User: The target is a stress-response A/B barrel domain-containing protein from Aspergillaceae.

Target sequence: MTIIHIVMFKFRPEVTEDHRDSIIQDLKAMKAMDCVKGHRLVVGGPSINTPPERSKGFQVTLLSFHENIAELQKYRDSDEHQSITRTRIFPHTEDLLRFDFEVAPEDEYMWSFHDQVVGK

Starting nanobody, numbered sequentially: QVQLVESGGGLVQAGGSLRLSCTASGRTSSIDFMAWFRQAPGKEREFLATVEWSGGRAYYMDSVKGRFTISRDKGKNTVYLQMDSLKPEDTAVYYCTAIRISYGFKQYWGQGTQVTVSS

Here is the predicted structure of the unmutated complex.
């Protein structure tokens, strides 16, 4: 079953907007990895919530698709992911929220928007 | 609940070397990474390198890769930064940090040690 991987980042107060933008570019580059299903990985922020306090101080979100749990694990264990997390994320982070889940079969169409949707 | 004390800073000529040490005390069993930052006058604090506490694998920013080496000695609760081929632009206050992840994010900071590289 397809896995949706979600990480929200709360960076430390001293992290500037330019610094966050640089981190976002590093995160986006990970979509090139084969363990990212369909190379579908997005990074977004800041939150467009009004009032902004509804986001609880989280500023950036990564969402990615993986073919199964084994492919998600390959992503997490990759040298690319480990280098970015150890040098760009963890030293600058106040908090992280991770929320990964399996896509139900009836919802698999959600990630294949530009492919032919099977009429089931 | 983790205290960090840096040492080894000083004045050195360009091209020279220094070794910084940082000793951790308190609840050190919760540390996942040890790291070095620096801050030059009028500049933002810059991350340099980190080392996994348990496994010892090191990670470097490109600006110091090849010149700086981070390492740790678990028996002494100490992290080191070996700095070679020093340049005047390496002049800064160097800070040791300890990073806990597994039981909630926390980052502990030392007081800093001055490194001055003369031309």
């Amino acid at each position: 079953m397809t896995i949706i991987h979600i990480v929200m980042f709360k960076f430390r107060p001293e992290v500037t907007e330019d610094h966050r933008d640089s981190i976002i570019q590093d995160l986006k580059a990970m979509k090139a990895m084969d363990c990212v299903k369909g190379h579908r990985l997005v990074v977004g922020g800041p939150s467009i919530n009004t009032p902004p306090e509804r986001s609880k101080g989280f500023q950036v979100t990564l969402l990615s698709f993986h073919e199964n749990i084994a492919e998600l694990q390959k992503y997490r264990d990759s040298d690319e992911h480990q280098s970015i997390t150890r040098t760009r994320i963890f030293p600058h982070t106040e908090d992280l929220l991770r929320f990964d889940f399996e896509v139900a079969p009836e919802d698999e169409y959600m990630w294949s928007f530009h492919d032919q949707v099977v009429g089931k | 609940q983790v205290q960090l004390v840096e040492s080894g800073g000083g004045l050195v000529q360009a091209g020279g070397s220094l070794r910084l040490s940082c000793t951790a005390s308190g609840r050190t069993s919760s540390i996942d990474f040890m790291a070095w930052f620096r801050q030059a006058p009028g500049k933002e604090r810059e991350f340099l390198a980190t080392v996994e506490w348990s496994g010892g694998r090191a990670y470097y920013m490109d600006s110091v890769k090849g010149r700086f080496t981070i390492s740790r000695d678990k028996g002494k609760n100490t992290v080191y930064l070996q700095m070679d081929s020093l340049k005047p632009e390496d002049t800064a206050v160097y800070y040791c940090t300890a990073i806990r992840i597994s039981y909630g994010f926390k980052q502990y900071w030392g007081q800093g040690t001055q490194v001055t590289v003369s031309s």

Expert: All structures and binding changes here are computed predictions, not measurements.

User: What do Y59H in CDR2 and I101R in CDR3 do to the nanobody?

Expert: Predicted affinity falls sharply. Y59 originally lies against the target's helical S83 and R86, and I101 against its F90, but the variant has no reliable pose. An arginine near R86 could be repelled, though either substitution may be responsible.

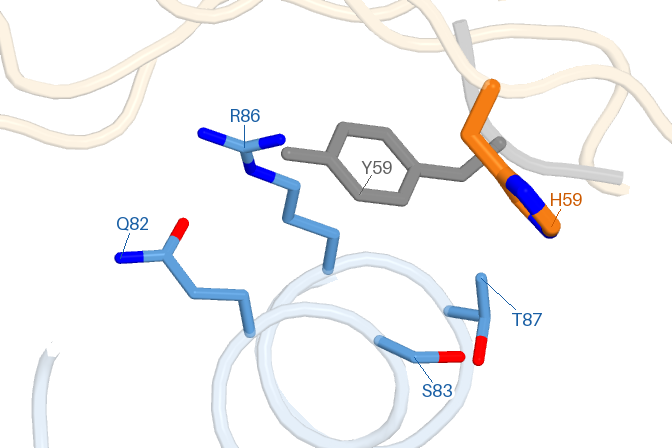
Y59H beside target Q82, S83, R86 and T87, with the old side chain gray, the new one orange and target residues blue. The close-ups each come from a single predicted structure, whose polar contacts are dashed; a bond that most other predictions lack is treated as absent in the text.

User: How about F33Q in CDR1 with F105D in CDR3?

Expert: This variant ranks worse. Q33 keeps touching the target's F90 and hydrogen-bonds to R86. D105 trades a ring spanning target F90 and T93 through L96 for a backbone hydrogen bond to D95, whose negative charge sits close to its own. Lost packing and repulsion plausibly outweigh the new bonds.

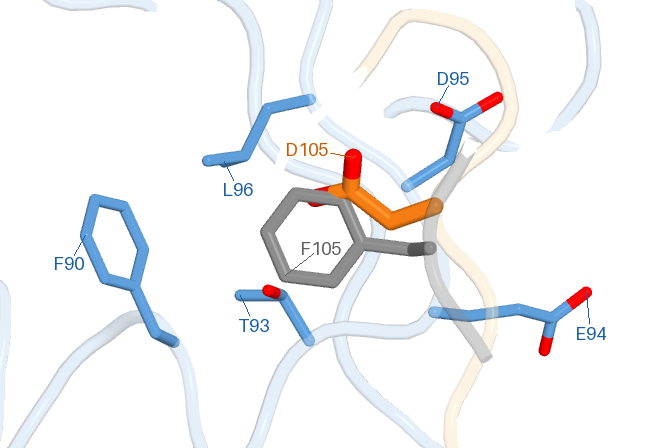
F105D with target F90 and T93 through L96.

User: And F33L alone?

Expert: Predicted affinity rises, and this becomes the template for further substitutions. Leucine touches the target's R86 and F90 just as phenylalanine does. The contacts don't explain the gain, though a smaller hydrophobic side chain may fit more comfortably.

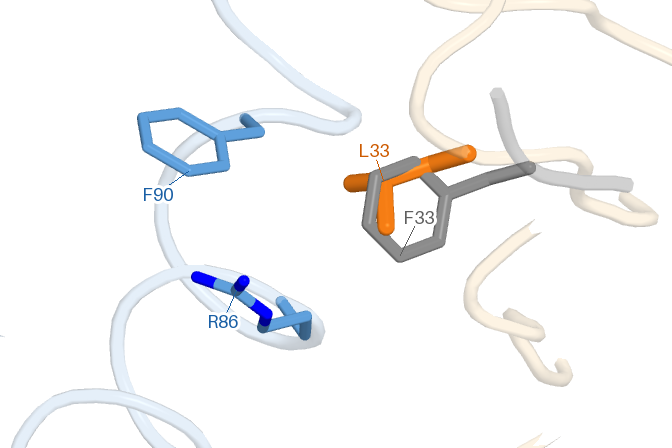
F33L with target R86 and F90.

User: What happens with R57F in CDR2 plus I101T?

Expert: The pair is expected to reduce affinity greatly, so the template stays. R57 forms a salt bridge with the target's D79 and a hydrogen bond with Q82, whereas F57 finds no lasting partner. T101 keeps target F90 and adds a backbone hydrogen bond to R98, making position 57 the likelier culprit.

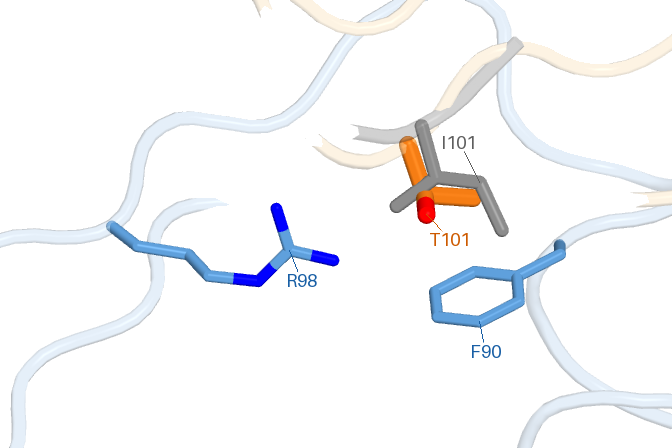
I101T with target F90 and R98.

User: What about E52D in CDR2 with I101V?

Expert: Together they rank better, and both join the template. D52 preserves the salt bridge to the target's R86, and V101 still rests against F90. Each side chain is one carbon shorter with the same chemistry, which may ease the fit, but neither can take the credit alone.

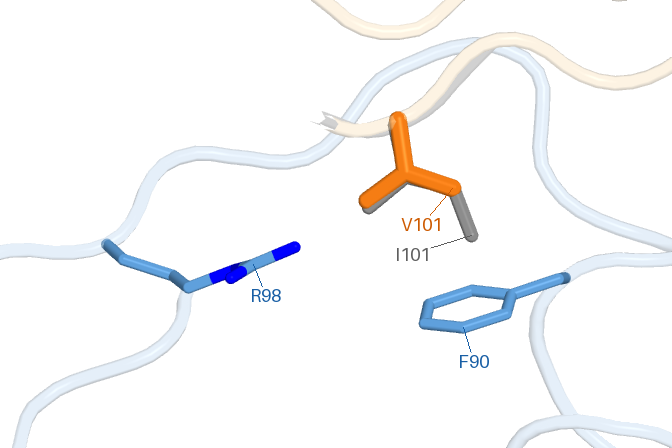
I101V with target F90 and R98.

User: How does D52T fare with Q107E in CDR3?

Expert: Predicted affinity drops steeply, and the pose becomes uncertain. Threonine cannot replace D52's salt bridge to the target's R86, a plausible cause. Q107 only grazes target R12, F90, P91 and T93, but its new charge may also contribute.

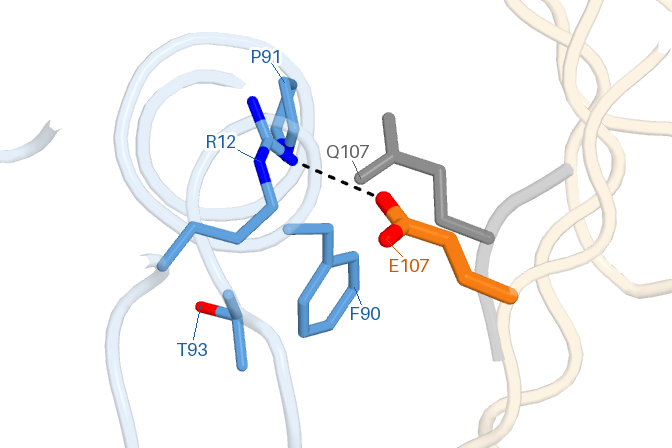
Q107E with target R12, F90, P91 and T93.

User: What does R57Y do?

Expert: It is predicted to be harmful. The salt bridge to the target's D79 disappears, and tyrosine makes no stable contact in return. Nearby, the binder's Y59 gains target T87 but loses a hydrogen bond to Q82. As with R57F, a neutral ring seems a poor substitute for the positive charge.

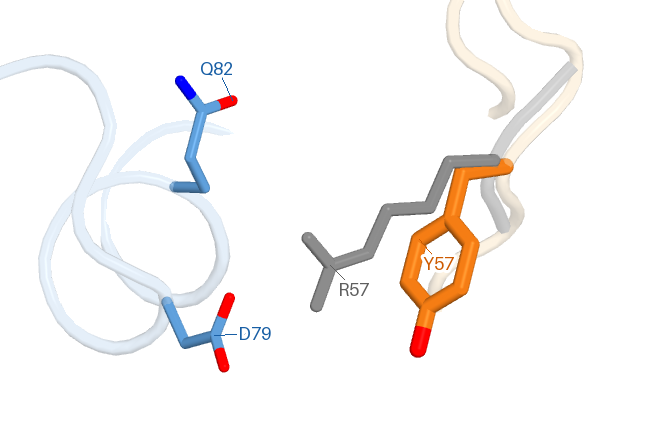
R57Y with target D79 and Q82.

User: And S54D in CDR2 with G104P in CDR3?

Expert: These are expected to enhance affinity, and both are carried forward. Neither position holds a steady target contact before or after, and the binder's Y59 loses its hydrogen bond to target Q82, so contacts don't explain the gain. Proline might stiffen CDR3, but that is conjecture.

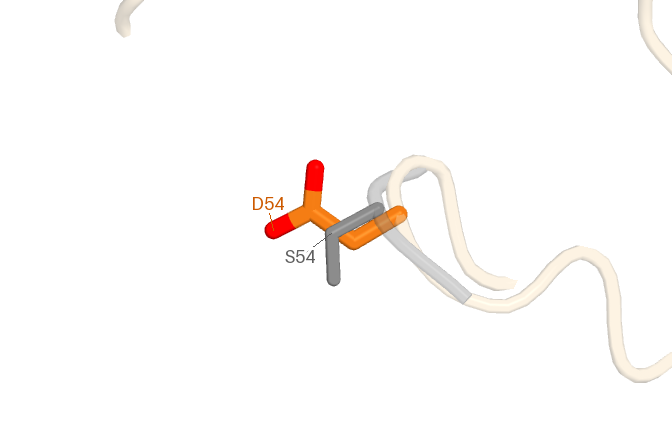
S54D, with no target residue near enough to draw.

User: What comes of L33Y?

Expert: The variant ranks much worse, leaving leucine in place. Tyrosine still touches the target's R86 and F90, and the binder's Y59 regains its bond to Q82. However, framework residues F37 and F47 lose target H92, and Q107 loses a hydrogen bond to P91's backbone. The bulkier ring may push the binder off this target loop.

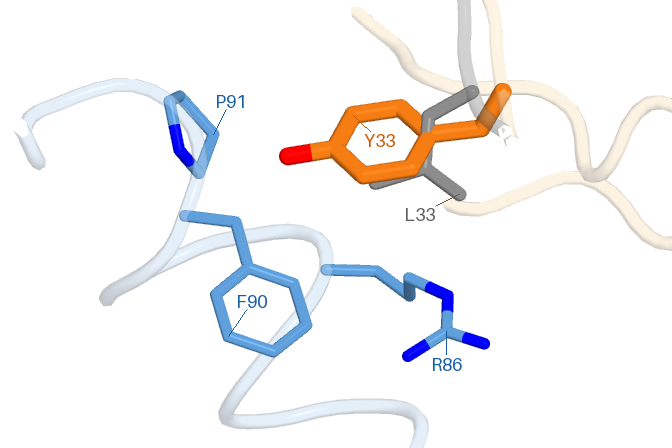
L33Y with target R86, F90 and P91.

User: What about S102T in CDR3?

Expert: It is predicted to be harmless but no improvement, so S102 stays. Both side chains merely brush the target's R98, suggesting the extra methyl has little to engage. Framework W109 loses its contact with target R12 at no evident cost.

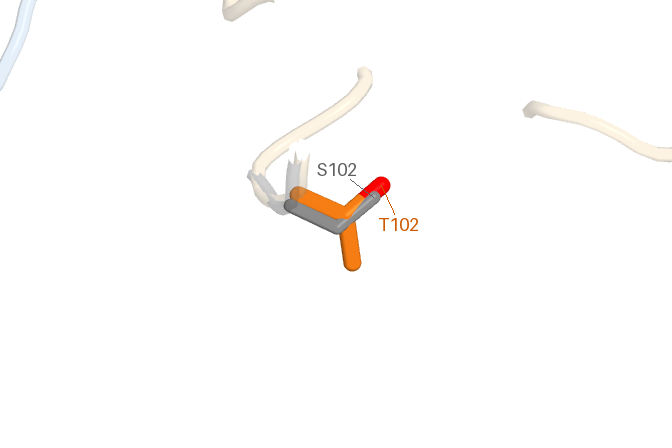
S102T, with no target residue within drawing range.

User: How do Y59S and F105K do together?

Expert: They are expected to reduce affinity severely, and no dependable pose emerges. Serine is probably too short to cover the target's Q82, S83 and R86 as Y59 does. Lysine could complement target E94 and D95, but gives up the ring spanning F90 to L96. Either loss could matter.

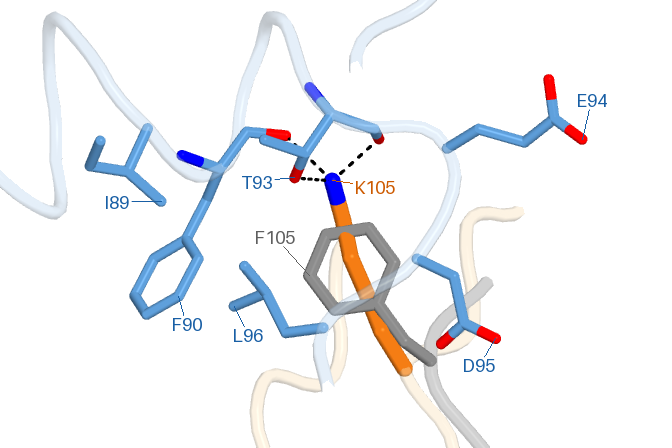
F105K with target I89, F90 and T93 through L96.

User: And Y59E with I99S in CDR3?

Expert: Predicted affinity is about the same, and the template stands. E59 hydrogen-bonds to the target's S83 and touches R86 and T87, while S99 gives up isoleucine's faint contacts with F90 and P91. The binder's D52 and R57 gain contacts on the helix as L33, F37 and F47 each lose one, so the changes may cancel.

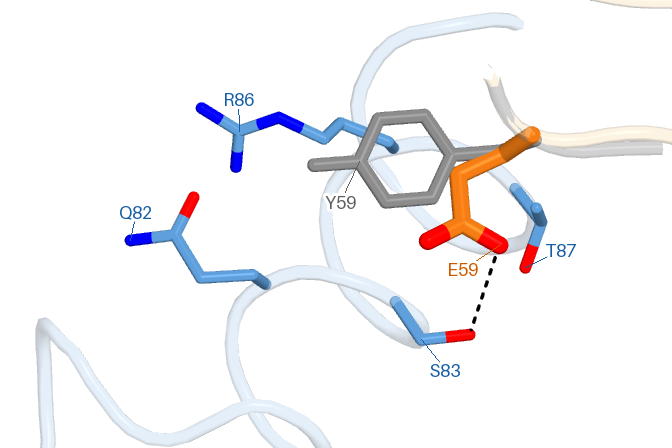
Y59E with target Q82, S83, R86 and T87.

User: What about Y59L with V101Y?

Expert: The combination ranks worse. L59 shifts from the target's Q82 toward T87, keeping S83 and R86. Y101 retains valine's F90 contact and backbone bond to R98, and adds packing and a hydrogen bond with R86. The binder's T50, however, loses its hydrogen bond to R86's backbone, which may offset those additions.

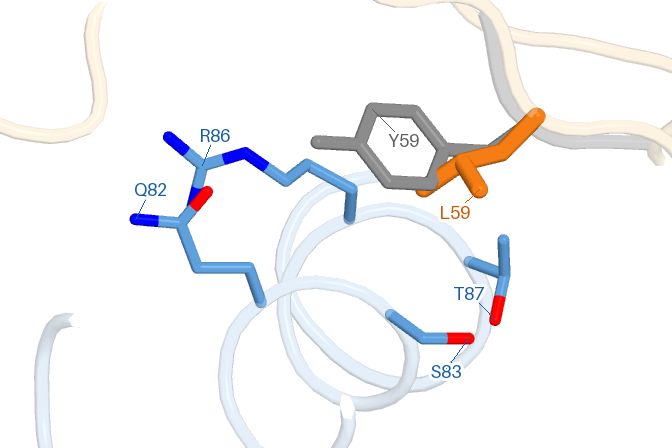
Y59L with target Q82, S83, R86 and T87.

User: And Y59L by itself?

Expert: Predicted affinity falls, so Y59 stays. Leucine touches the target's R86 and T87 but leaves Q82 and S83, and the binder's T50 again loses its bond. This substitution could therefore account for the previous decline. Given the glutamate variant, this polar stretch of helix may prefer a long side chain with a polar tip.

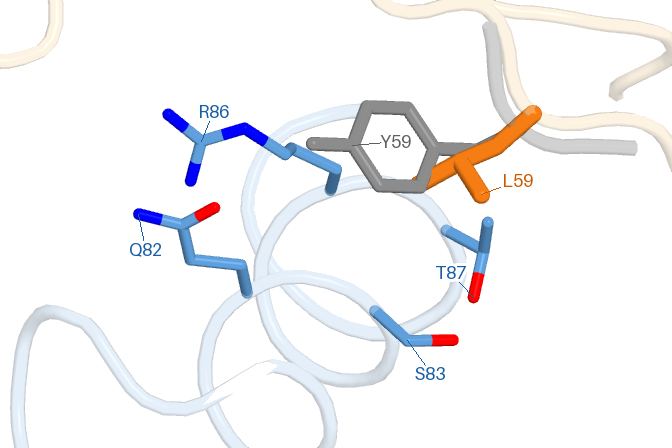
Y59L on its own, with target Q82, S83, R86 and T87.

User: What do D52W and V101Q do?

Expert: They are predicted to be very harmful, with no trustworthy pose. Tryptophan replaces the acid paired with the target's R86 with a large neutral ring, while glutamine puts a polar group where valine meets F90. The result echoes the D52T variant, though neither isolates position 52.

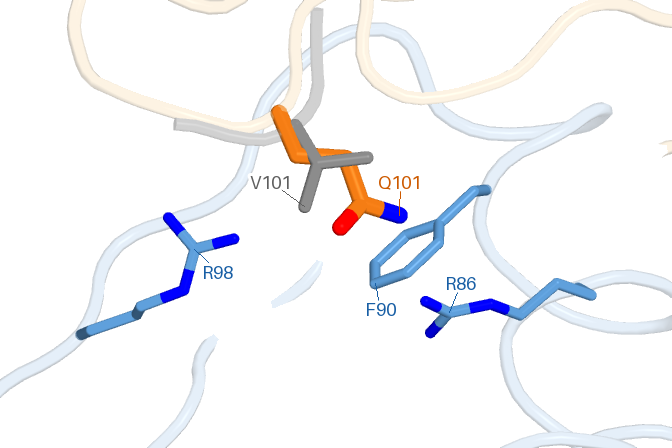
V101Q laid onto the template's pose, with target R86, F90 and R98.

User: How about L33E with Q107Y?

Expert: This variant ranks far worse and has no convincing pose. Glutamate might pair with the target's R86, but it also brings charge against hydrophobic F90, where leucine sits. Tyrosine replaces the glutamine that hydrogen-bonds to target P91's backbone. The two effects cannot be separated.

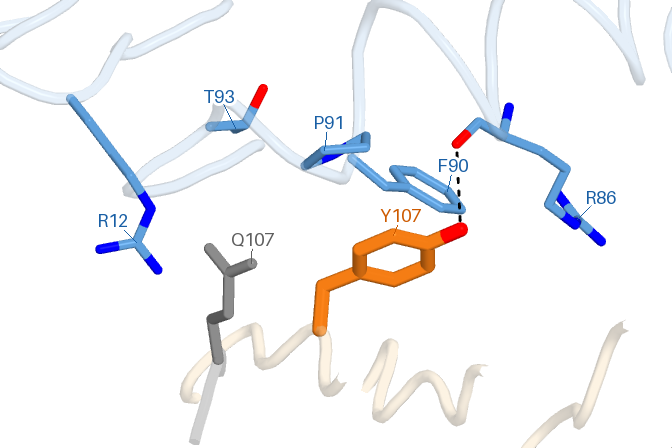
Q107Y with target R12, R86, F90, P91 and T93.

User: Which design is best overall, and what does this target want?

Expert: The best carries F33L, E52D, S54D, I101V and G104P. It ranks far better than the start, with a confidently predicted interface.

Its sequence: QVQLVESGGGLVQAGGSLRLSCTASGRTSSIDLMAWFRQAPGKEREFLATVDWDGGRAYYMDSVKGRFTISRDKGKNTVYLQMDSLKPEDTAVYYCTAIRVSYPFKQYWGQGTQVTVSS

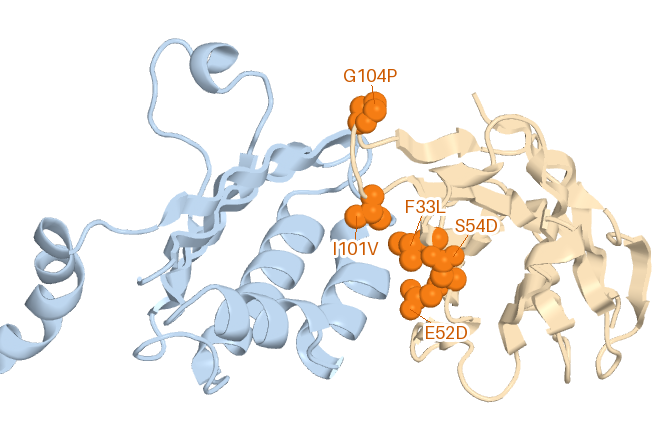
The final complex, with the target pale blue, the binder pale orange and side chains that differ from the start as orange spheres.

The predictions favor a binder built around the target's R86 and F90, with compact hydrophobic residues at binder positions 33 and 101 and an acid at 52 paired with R86. Along the same helix, they favor arginine at 57 for target D79, T50 bonded to R86's backbone, and tyrosine at 59, where glutamate may also serve.

The binder's F105 covers target F90 and T93 through L96, while F37, F47 and Q107 hold the loop around P91. D54 and P104 help as a pair without steady contacts.

The predictions argue against tyrosine at 33, aromatic replacements at 57 and leucine at 59. Less certainly, because the evidence comes from paired substitutions, they also argue against removing the acid at 52 or putting a charge at 105.